Tuning a minibinder against the bacterial protein DRP43_04095

The starting design is a 63-residue minibinder that lays two helices against a largely helical face of its target, the bacterial UPF0102 protein DRP43_04095. Every structure and every effect on binding described here comes from computation, not from measurement.

Target sequence: MNNEGKRGEKIASSFLTKRGYRIIDRNFRFGRRGEIDIIATYKKSLIFIEVKMRNNGKYGDAIYSINKTKIRRIIKTAKYFLVKNRLYNEIDVRFDVITIDYKNGQEQVKHIINAFKGAI

Starting binder sequence: QEDDPENPSPAQEIRDALRIIQKDPLFAGFKAAVRYVLENGVPNAEKVIAELEARFIEELAKL

In silico complex, binder last:
């Protein structure tokens, strides 16, 4: 992972922790089939989070529309996590996106709750 | 019956419900199988559930 990716994840993790989320895993992989950047709990929900670093300016709106292939890989990886940890019964699951943008040397963090749905 | 998005017929409501159920039949089927084992006194239930989990992961890996 390059330094930008590591920095983005640290920013997102701090953002979530300050807002009452508990980080339970980072960079969870299902072999080469997919990856989830952050897994957290909040109240009674398990939240799978994708972190997106944006290049300067107005590129951000396009980032909210992550492609279907990436979404499928995230959902597949989440199912693997649930089965591996026996969390597939009666748990609320949510998929979020955190975008991080730099404007005028200042980071802007946006948290998009329920960015997409999975059949879980 | 006619299918109107604002006033769905009973047939359309059934099709919509089936589409949701069929959205992920592999995971739904896996969960149903685990539930059956837990609810029906299946012998060696823990071993059977572990095998169902392993088979699900194998099938998931193919997708």
């Amino acid at each position: 992972m390059n330094n930008e990716g590591k920095r983005g994840e640290k920013i997102a993790s701090s953002f979530l922790t300050k807002r009452g989320y508990r980080i339970i895993d980072r960079n969870f992989r299902f072999g080469r089939r997919g990856e989830i950047d952050i897994i957290a709990t909040y109240k009674k929900s398990l939240i799978f989070i994708e972190v997106k670093m944006r290049n300067n300016g107005k590129y951000g709106d396009a980032i909210y529309s992550i492609n279907k292939t990436k979404i499928r890989r995230i959902i597949k990886t989440a199912k693997y996590f649930l089965v591996k940890n026996r969390l597939y019964n009666e748990i609320d699951v949510r998929f979020d996106v955190i975008t991080i943008d730099y404007k005028n040397g200042q980071e802007q963090v946006k948290h998009i709750i329920n960015a997409f749905k999975g059949a879980i | 019956q006619e299918d109107d998005p604002e006033n769905p017929s009973p047939a359309q409501e059934i099709r919509d419900a089936l589409r949701i159920i069929q959205k992920d039949p592999l995971f739904a089927g896996f969960k149903a199988a685990v539930r059956y084992v837990l609810e029906n006194g299946v012998p060696n239930a823990e071993k059977v559930i572990a095998e169902l989990e392993a088979r699900f992961i194998e099938e998931l890996a193919k997708l």

On the binder's first helix, Phe27, Phe30, Lys31 and Val34 gather around target Tyr88, while Asp24 forms a salt bridge with target Lys79. On its second helix, Glu46 and Glu53 pair with target Arg86. Binder Phe56, Ile57 and Leu60 then cover a patch that includes target Phe30, Lys79, Tyr80 and Val83. Each trial changes only the binder and is compared with the best design so far.

Trial 1. Problem: What does p.Lys23Met do on the first helix? Solution: The design ranks about the same, so the change is dropped. Lysine has no stable partner, and methionine only grazes target Ala119. New contacts elsewhere, including a salt bridge from binder Asp16 to target Arg72, bring no clear benefit.

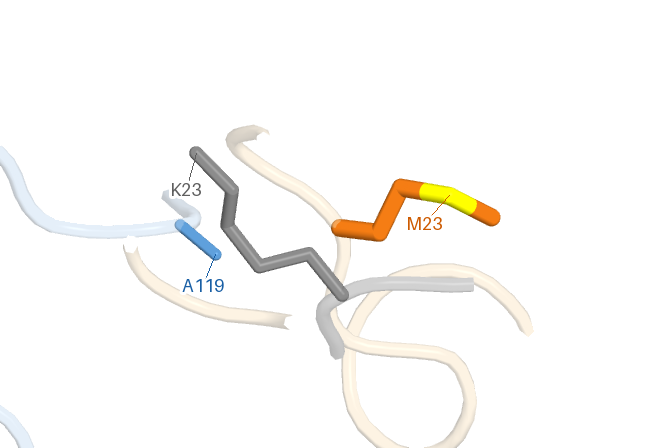
The p.Lys23Met change with target Ala119, showing the old side chain in gray, the new one in orange and the target in blue. Only one of the repeated predictions is pictured each time, with dashes for its possible hydrogen bonds; some don't hold up in repeat predictions, and the text doesn't count them.

Trial 2. Problem: How does the binder fare with p.Asp24Arg, p.Lys31Arg and p.Glu53Lys? Solution: It is predicted to bind far worse, and it cannot be placed reliably on the target. Binder Asp24 and Glu53 normally pair with target Lys79 and Arg86, so reversing their charges probably turns attraction into repulsion. The milder swap at binder Lys31, against target Tyr88, cannot be judged separately.

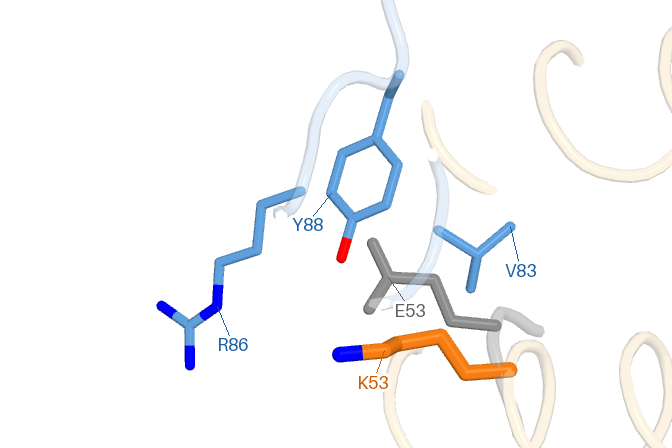
The p.Glu53Lys change with target Val83, Arg86 and Tyr88.

Trial 3. Problem: What follows from p.Ile49Leu, p.Leu60Gln and p.Ala61Gln on the second helix? Solution: The modelled interaction gets much weaker, and its geometry becomes uncertain. Binder Ile49 is peripheral and Ala61 meets target Arg33, but Leu60 nestles among target Phe30, Lys76, Lys79 and Tyr80. A polar amide among those rings and lysine stems is a plausible cause, though it is not tested alone.

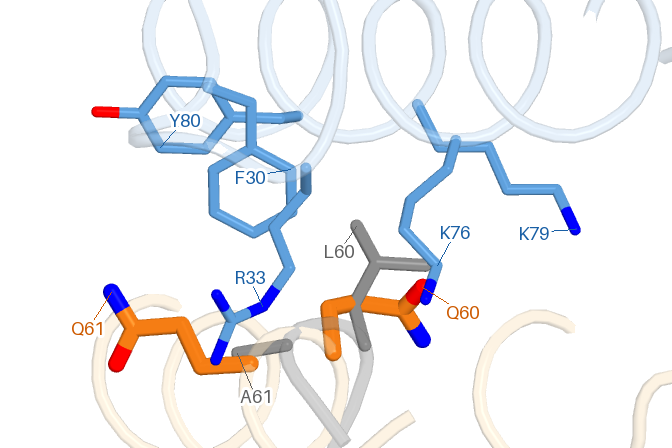
The p.Leu60Gln and p.Ala61Gln changes with target Phe30, Arg33, Lys76, Lys79 and Tyr80.

Trial 4. Problem: What is the effect of p.Ile57Gln on the same helix? Solution: It is predicted to destabilize the complex greatly, leaving no dependable bound arrangement. The isoleucine rests against target Phe30, Tyr80 and Val83. This greasy surface probably cannot repay glutamine for the hydrogen bonds to water it would give up.

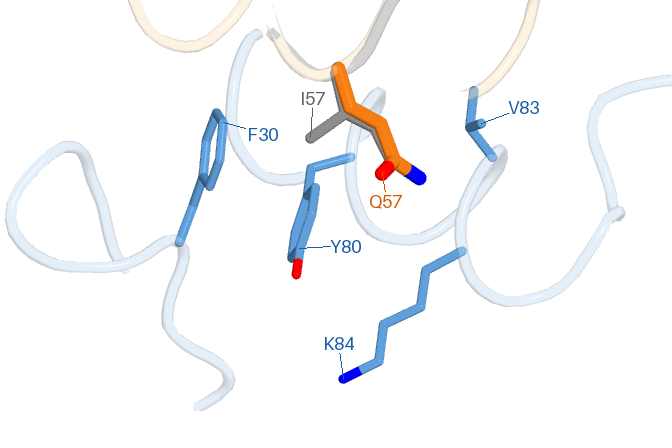
The p.Ile57Gln change with target Phe30, Tyr80, Val83 and Lys84.

Trial 5. Problem: How do p.Lys31His, p.Phe56Leu and p.Ala61Ser work together? Solution: The design ranks far worse, and its new contacts cannot be trusted. Originally the lysine meets target Tyr88, the phenylalanine covers target Lys79 and Val83, and the alanine touches target Arg33. With all these sites altered together, no single change can take the blame.

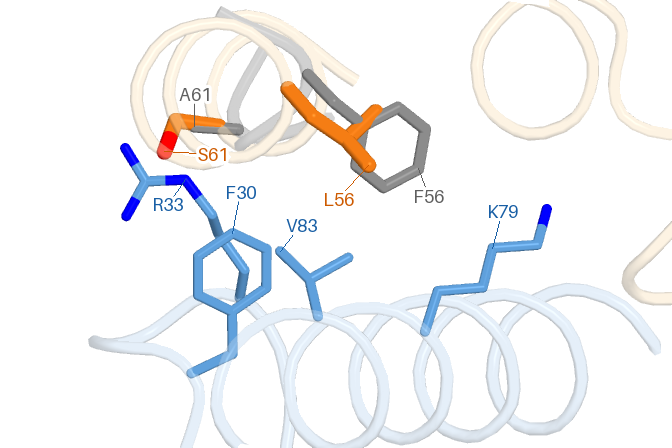
The p.Ala61Ser and p.Phe56Leu changes with target Phe30, Arg33, Lys79 and Val83.

Trial 6. Problem: What happens with p.Asp24Tyr, p.Lys31Tyr and p.Val34Ile on the first helix? Solution: They are predicted to weaken binding sharply, with no clear placement of the binder. Tyrosine cannot replace the aspartate's salt bridge to target Lys79, and the other changes add bulk against target Tyr88. Lost charge, crowding or both may be responsible.

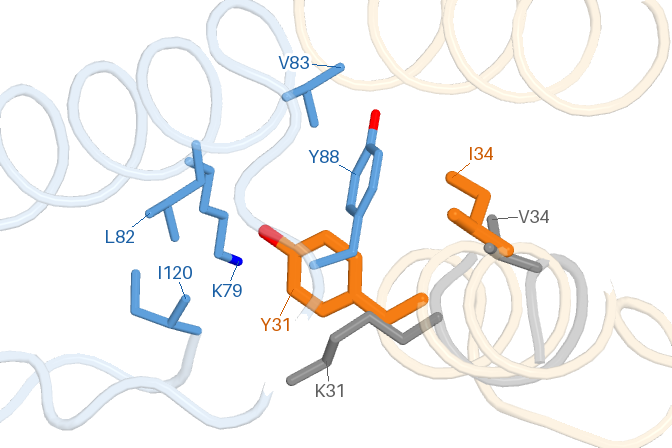
The p.Lys31Tyr and p.Val34Ile changes with target Lys79, Leu82, Val83, Tyr88 and Ile120.

Trial 7. Problem: What comes of combining p.Lys23Met, p.Leu38Lys and p.Ala54Lys? Solution: The set is predicted to strengthen binding, and all three changes carry forward. None of the old residues holds a lasting contact. Now binder Met23 brushes target Ala119, binder Lys38 brushes target Glu90, and binder Lys54 stays free. Since the methionine alone makes no clear difference in trial 1, at least one lysine probably matters, but such faint contacts do not explain the gain.

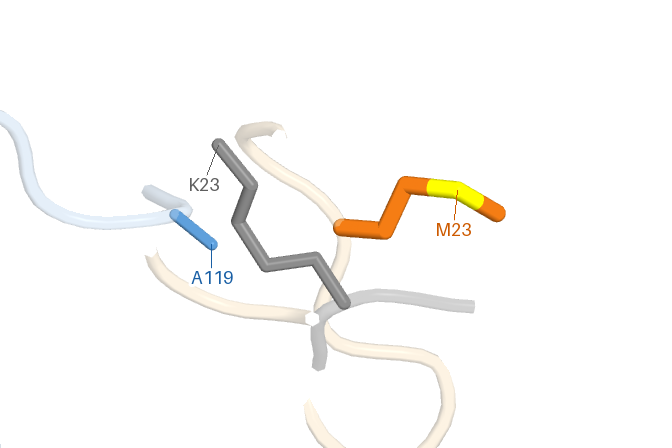
The p.Lys23Met change with target Ala119.

Trial 8. Problem: How does p.Phe27His on the first helix compare? Solution: It ranks far worse. Phenylalanine lies against target Lys79, Tyr88 and Ile120, whereas histidine keeps the other contacts but loses the tyrosine. The smaller, more polar ring probably fills this hydrophobic space poorly.

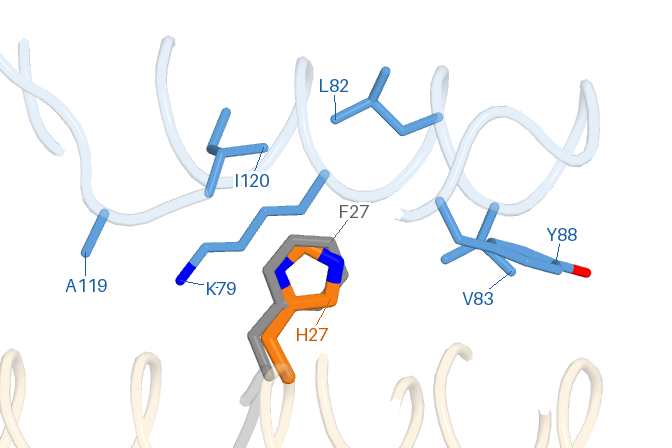
The p.Phe27His change with target Lys79, Tyr88, Ile120 and their neighbors.

Trial 9. Problem: What does p.Val34Lys do farther along that helix? Solution: The modelled interaction gets far weaker, and the binder's position becomes unclear. Valine offers target Tyr88 a compact nonpolar surface. A long, charged lysine likely fits badly there, especially on an already positive target face.

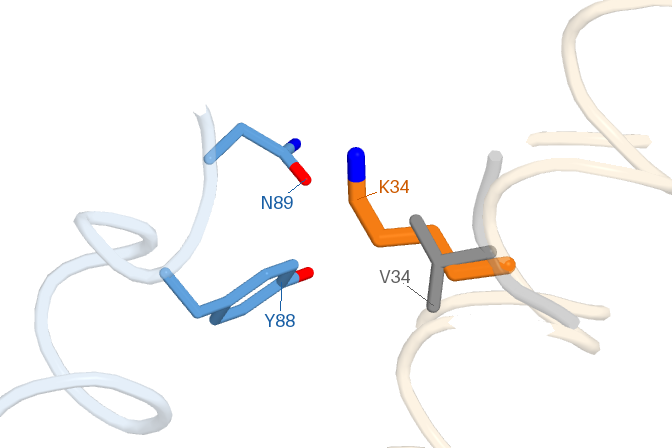
The p.Val34Lys change with target Tyr88 and Asn89.

Trial 10. Problem: What is the result of p.Pro25Ala within the first helix? Solution: It is predicted to stabilize the complex and joins the best design so far. Neither residue holds a target contact, yet contacts appear elsewhere: binder Pro5 and Pro8 reach target Asn67, and binder Glu13 hydrogen bonds to the backbone of target Lys68. Proline lacks the amide hydrogen that helices use for bonding, so alanine may regularize the helix and help the binder's N-terminal end settle onto the target.

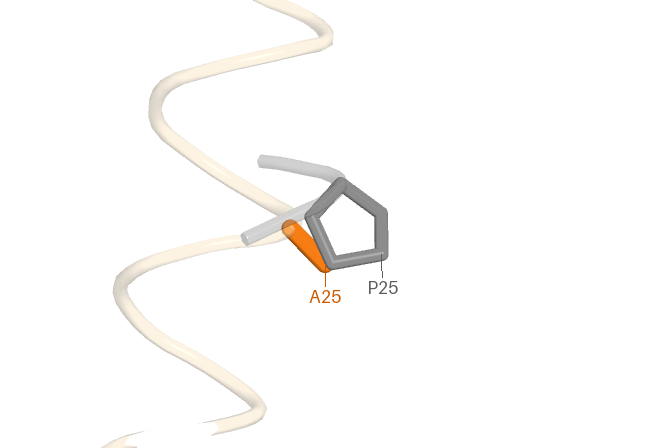
The p.Pro25Ala change, with no target residue close enough to draw.

Trial 11. Problem: What happens with p.Glu13Ala early in the first helix? Solution: Predicted binding is essentially unchanged, and glutamate stays. Alanine gives up the hydrogen bond to the backbone of target Lys68 and only skims that residue. The bond seems to contribute little, perhaps because water competes for it.

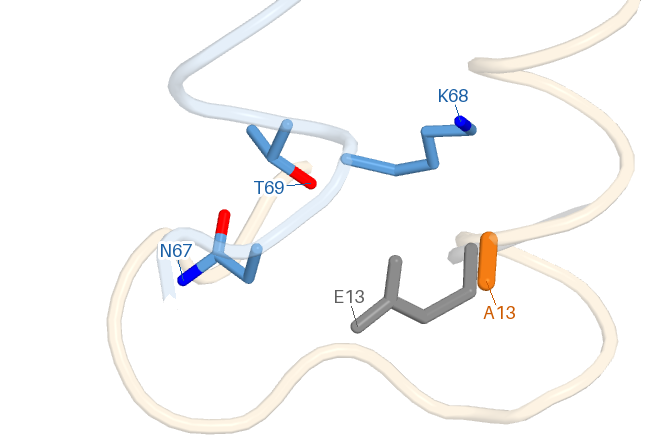
The p.Glu13Ala change with target Asn67, Lys68 and Thr69.

Trial 12. Problem: How does p.Pro8Glu in the N-terminal loop fare? Solution: It ranks about level and is not kept. Proline's contact with target Asn67 gives way to glutamate packing against target Lys68 and hydrogen bonding to its backbone. Binder Glu13 loses its own bond to that backbone, so the gains and losses may cancel.

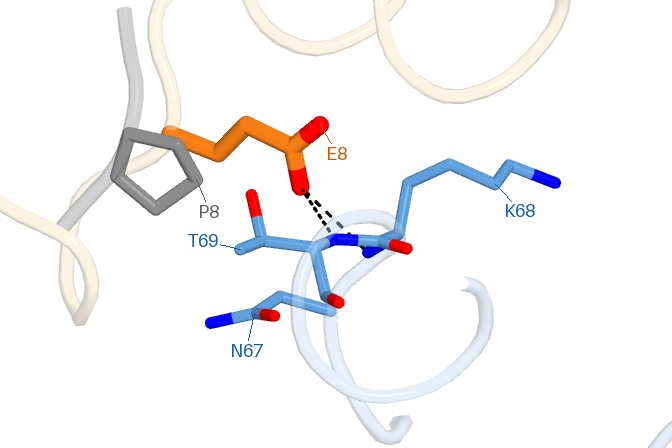
The p.Pro8Glu change with target Asn67, Lys68 and Thr69.

Trial 13. Problem: What do p.Asp3Glu, p.Pro5Glu and p.Ile14Gly do together? Solution: The modelled interaction holds about steady, and none is adopted. Binder positions 3 and 14 have no regular partner before or after. In the loop, binder Glu5 keeps the backbone hydrogen bond to target Asn67 and adds salt bridges to target Lys70 and Arg73. Those may be worth little on a flexible segment, or glycine may offset them by loosening the first helix.

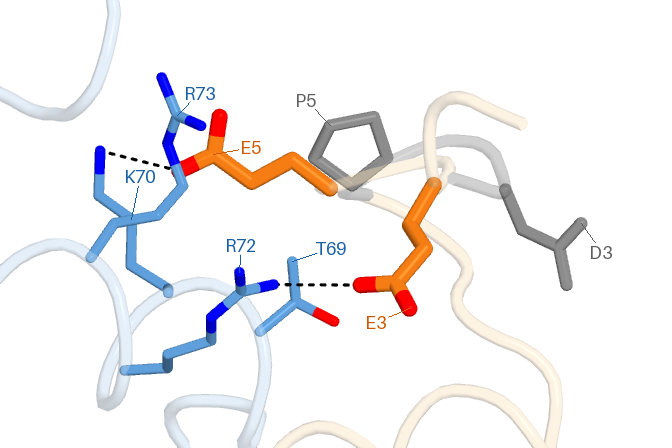
The p.Pro5Glu and p.Asp3Glu changes with target Thr69, Lys70, Arg72 and Arg73.

Trial 14. Problem: What follows from p.Phe56Met on the second helix? Solution: The variant is predicted to bind about as well, and phenylalanine remains. Its ring covers target Lys79 and Val83, while methionine only just reaches the valine. Either the ring is dispensable, or new contacts elsewhere, such as binder Ala17 with target Lys68, compensate.

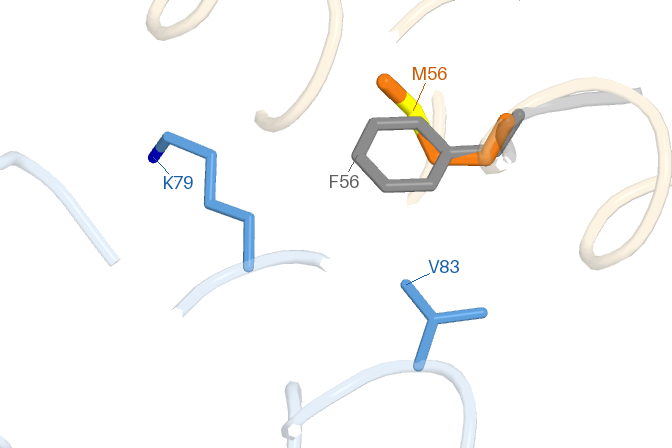
The p.Phe56Met change with target Lys79 and Val83.

Trial 15. Problem: What is the effect of p.Phe30Tyr on the binder's first helix? Solution: It is predicted to weaken binding. Both rings sit against target Val83 and Tyr88, but with tyrosine present, binder Glu53 loses its hydrogen bond to target Tyr88 and its packing against target Arg86 and Tyr88. The added hydroxyl appears to disturb this neighboring network.

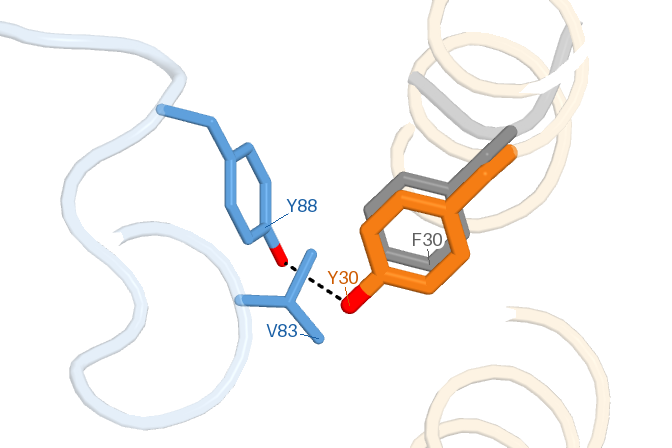
The binder's p.Phe30Tyr change with target Val83 and Tyr88.

Trial 16. Problem: How does p.Glu53Asp on the second helix compare? Solution: The design ranks worse. Aspartate keeps the salt bridge to target Arg86 and the contact with target Val83, but loses the hydrogen bond to target Tyr88 and the packing against target Arg86 and Tyr88. Charge alone seems insufficient, with glutamate's extra carbon supplying useful reach.

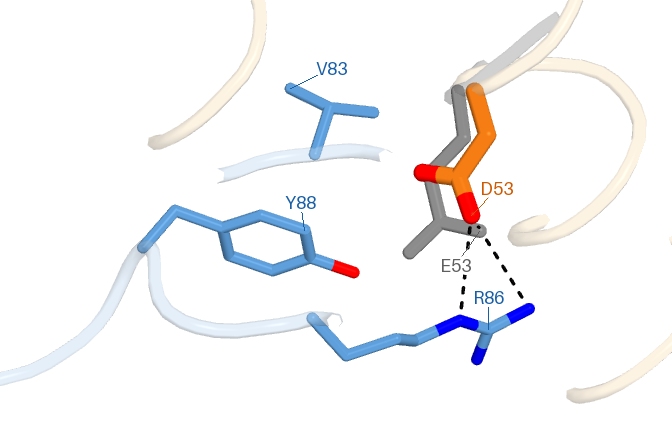
The p.Glu53Asp change with target Val83, Arg86 and Tyr88.

Trial 17. Problem: What comes of p.Gln12Asn, p.Lys31His and p.Glu46Ile? Solution: They are predicted to destabilize the complex. Asparagine loses a faint contact with target Thr69, and isoleucine gives up the salt bridge to target Arg86. Histidine stays against target Tyr88 and hydrogen bonds to its backbone instead of that of target Ile120. The lost salt bridge is a reasonable suspect, although p.Lys31His also appears in the poorly ranked trial 5.

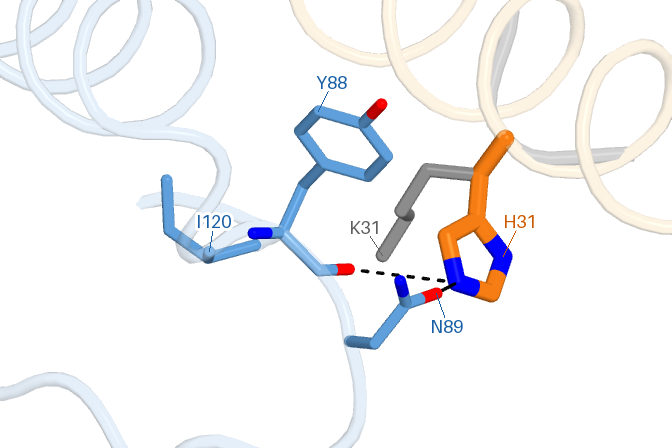
The p.Lys31His change with target Tyr88, Asn89 and Ile120.

Trial 18. Problem: How does the binder fare with p.Pro5Glu, p.Met23Ile and p.Arg55Met? Solution: Predicted binding stays much the same, so the set is left out. In the best design so far, binder Met23 lies along target Arg72, Ile75, Lys76 and Lys79, and isoleucine retains only the last. Binder position 5 trades its bond to target Asn67 for contact with target Thr69, while binder position 55 stays unengaged. A new backbone hydrogen bond from binder Ala61 to target Lys76 may offset the losses.

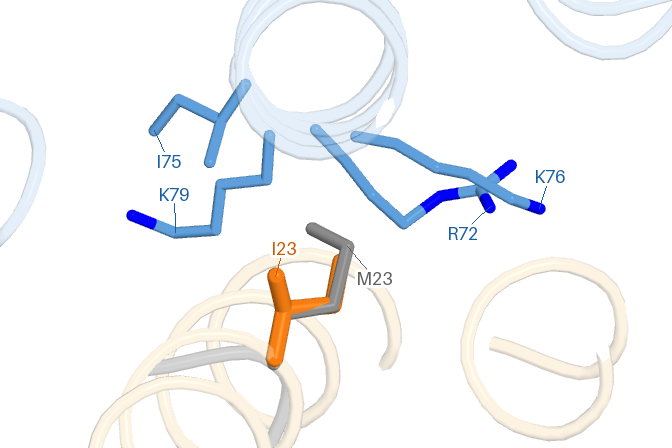
The p.Met23Ile change with target Arg72, Ile75, Lys76 and Lys79.

Trial 19. Problem: What do p.Ile14Gly, p.Val48Thr and p.Glu51Lys do? Solution: The design ranks about the same, and the changes are not retained. None of these helical positions keeps a target contact before or after, which probably explains their tolerance.

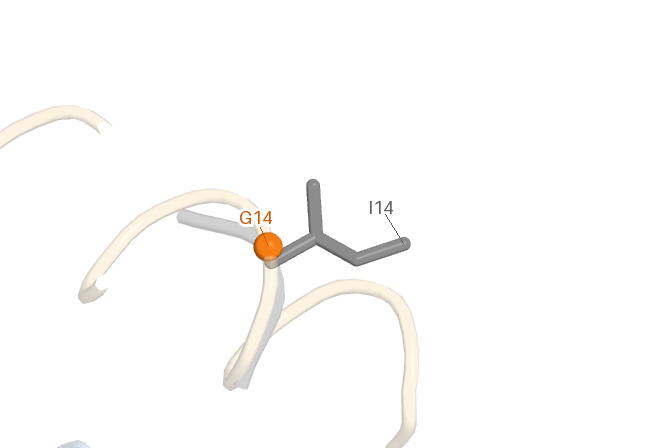
The p.Ile14Gly change, with no target residue near enough to show.

The best design overall comes from trial 10 and carries p.Lys23Met, p.Pro25Ala, p.Leu38Lys and p.Ala54Lys. It ranks far better than the start, and its interface is predicted with confidence.

Final binder sequence: QEDDPENPSPAQEIRDALRIIQMDALFAGFKAAVRYVKENGVPNAEKVIAELEKRFIEELAKL

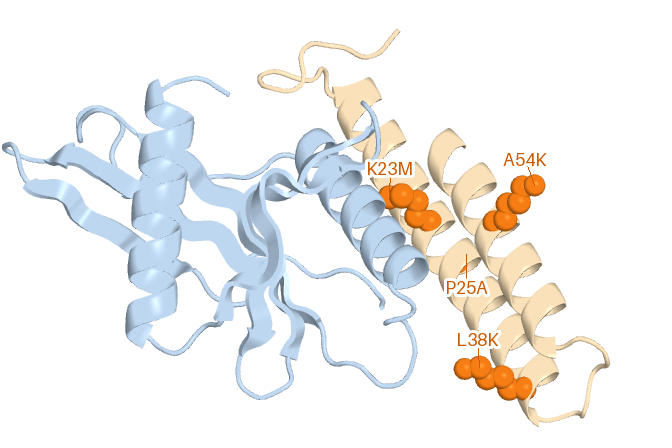
The whole final complex, with the target in pale blue, the binder in pale orange and the side chains that differ from the start as orange spheres.

For this target, the predictions favor a hydrophobic core bordered by acidic residues. On the binder's first helix, they favor phenylalanine at positions 27 and 30 and a compact nonpolar residue at 34, all around target Tyr88. On the second, they favor a hydrophobic side chain at 57, and probably at 60, against target Phe30 and Tyr80. Binder position 56 accepts methionine as well as phenylalanine.

Among the binder's acids, Glu53 has the clearest support, since it reaches both target Arg86 and Tyr88. Binder Asp24 and Glu46 also look worth keeping, though they are only changed in groups. The predictions prefer alanine to proline at binder position 25, while extra contacts from the N-terminal loop bring no clear reward. They argue against polar or charged replacements in the core, even an added hydroxyl at binder position 30, against shortening binder Glu53, and probably against positive charges facing target Lys79 and Arg86.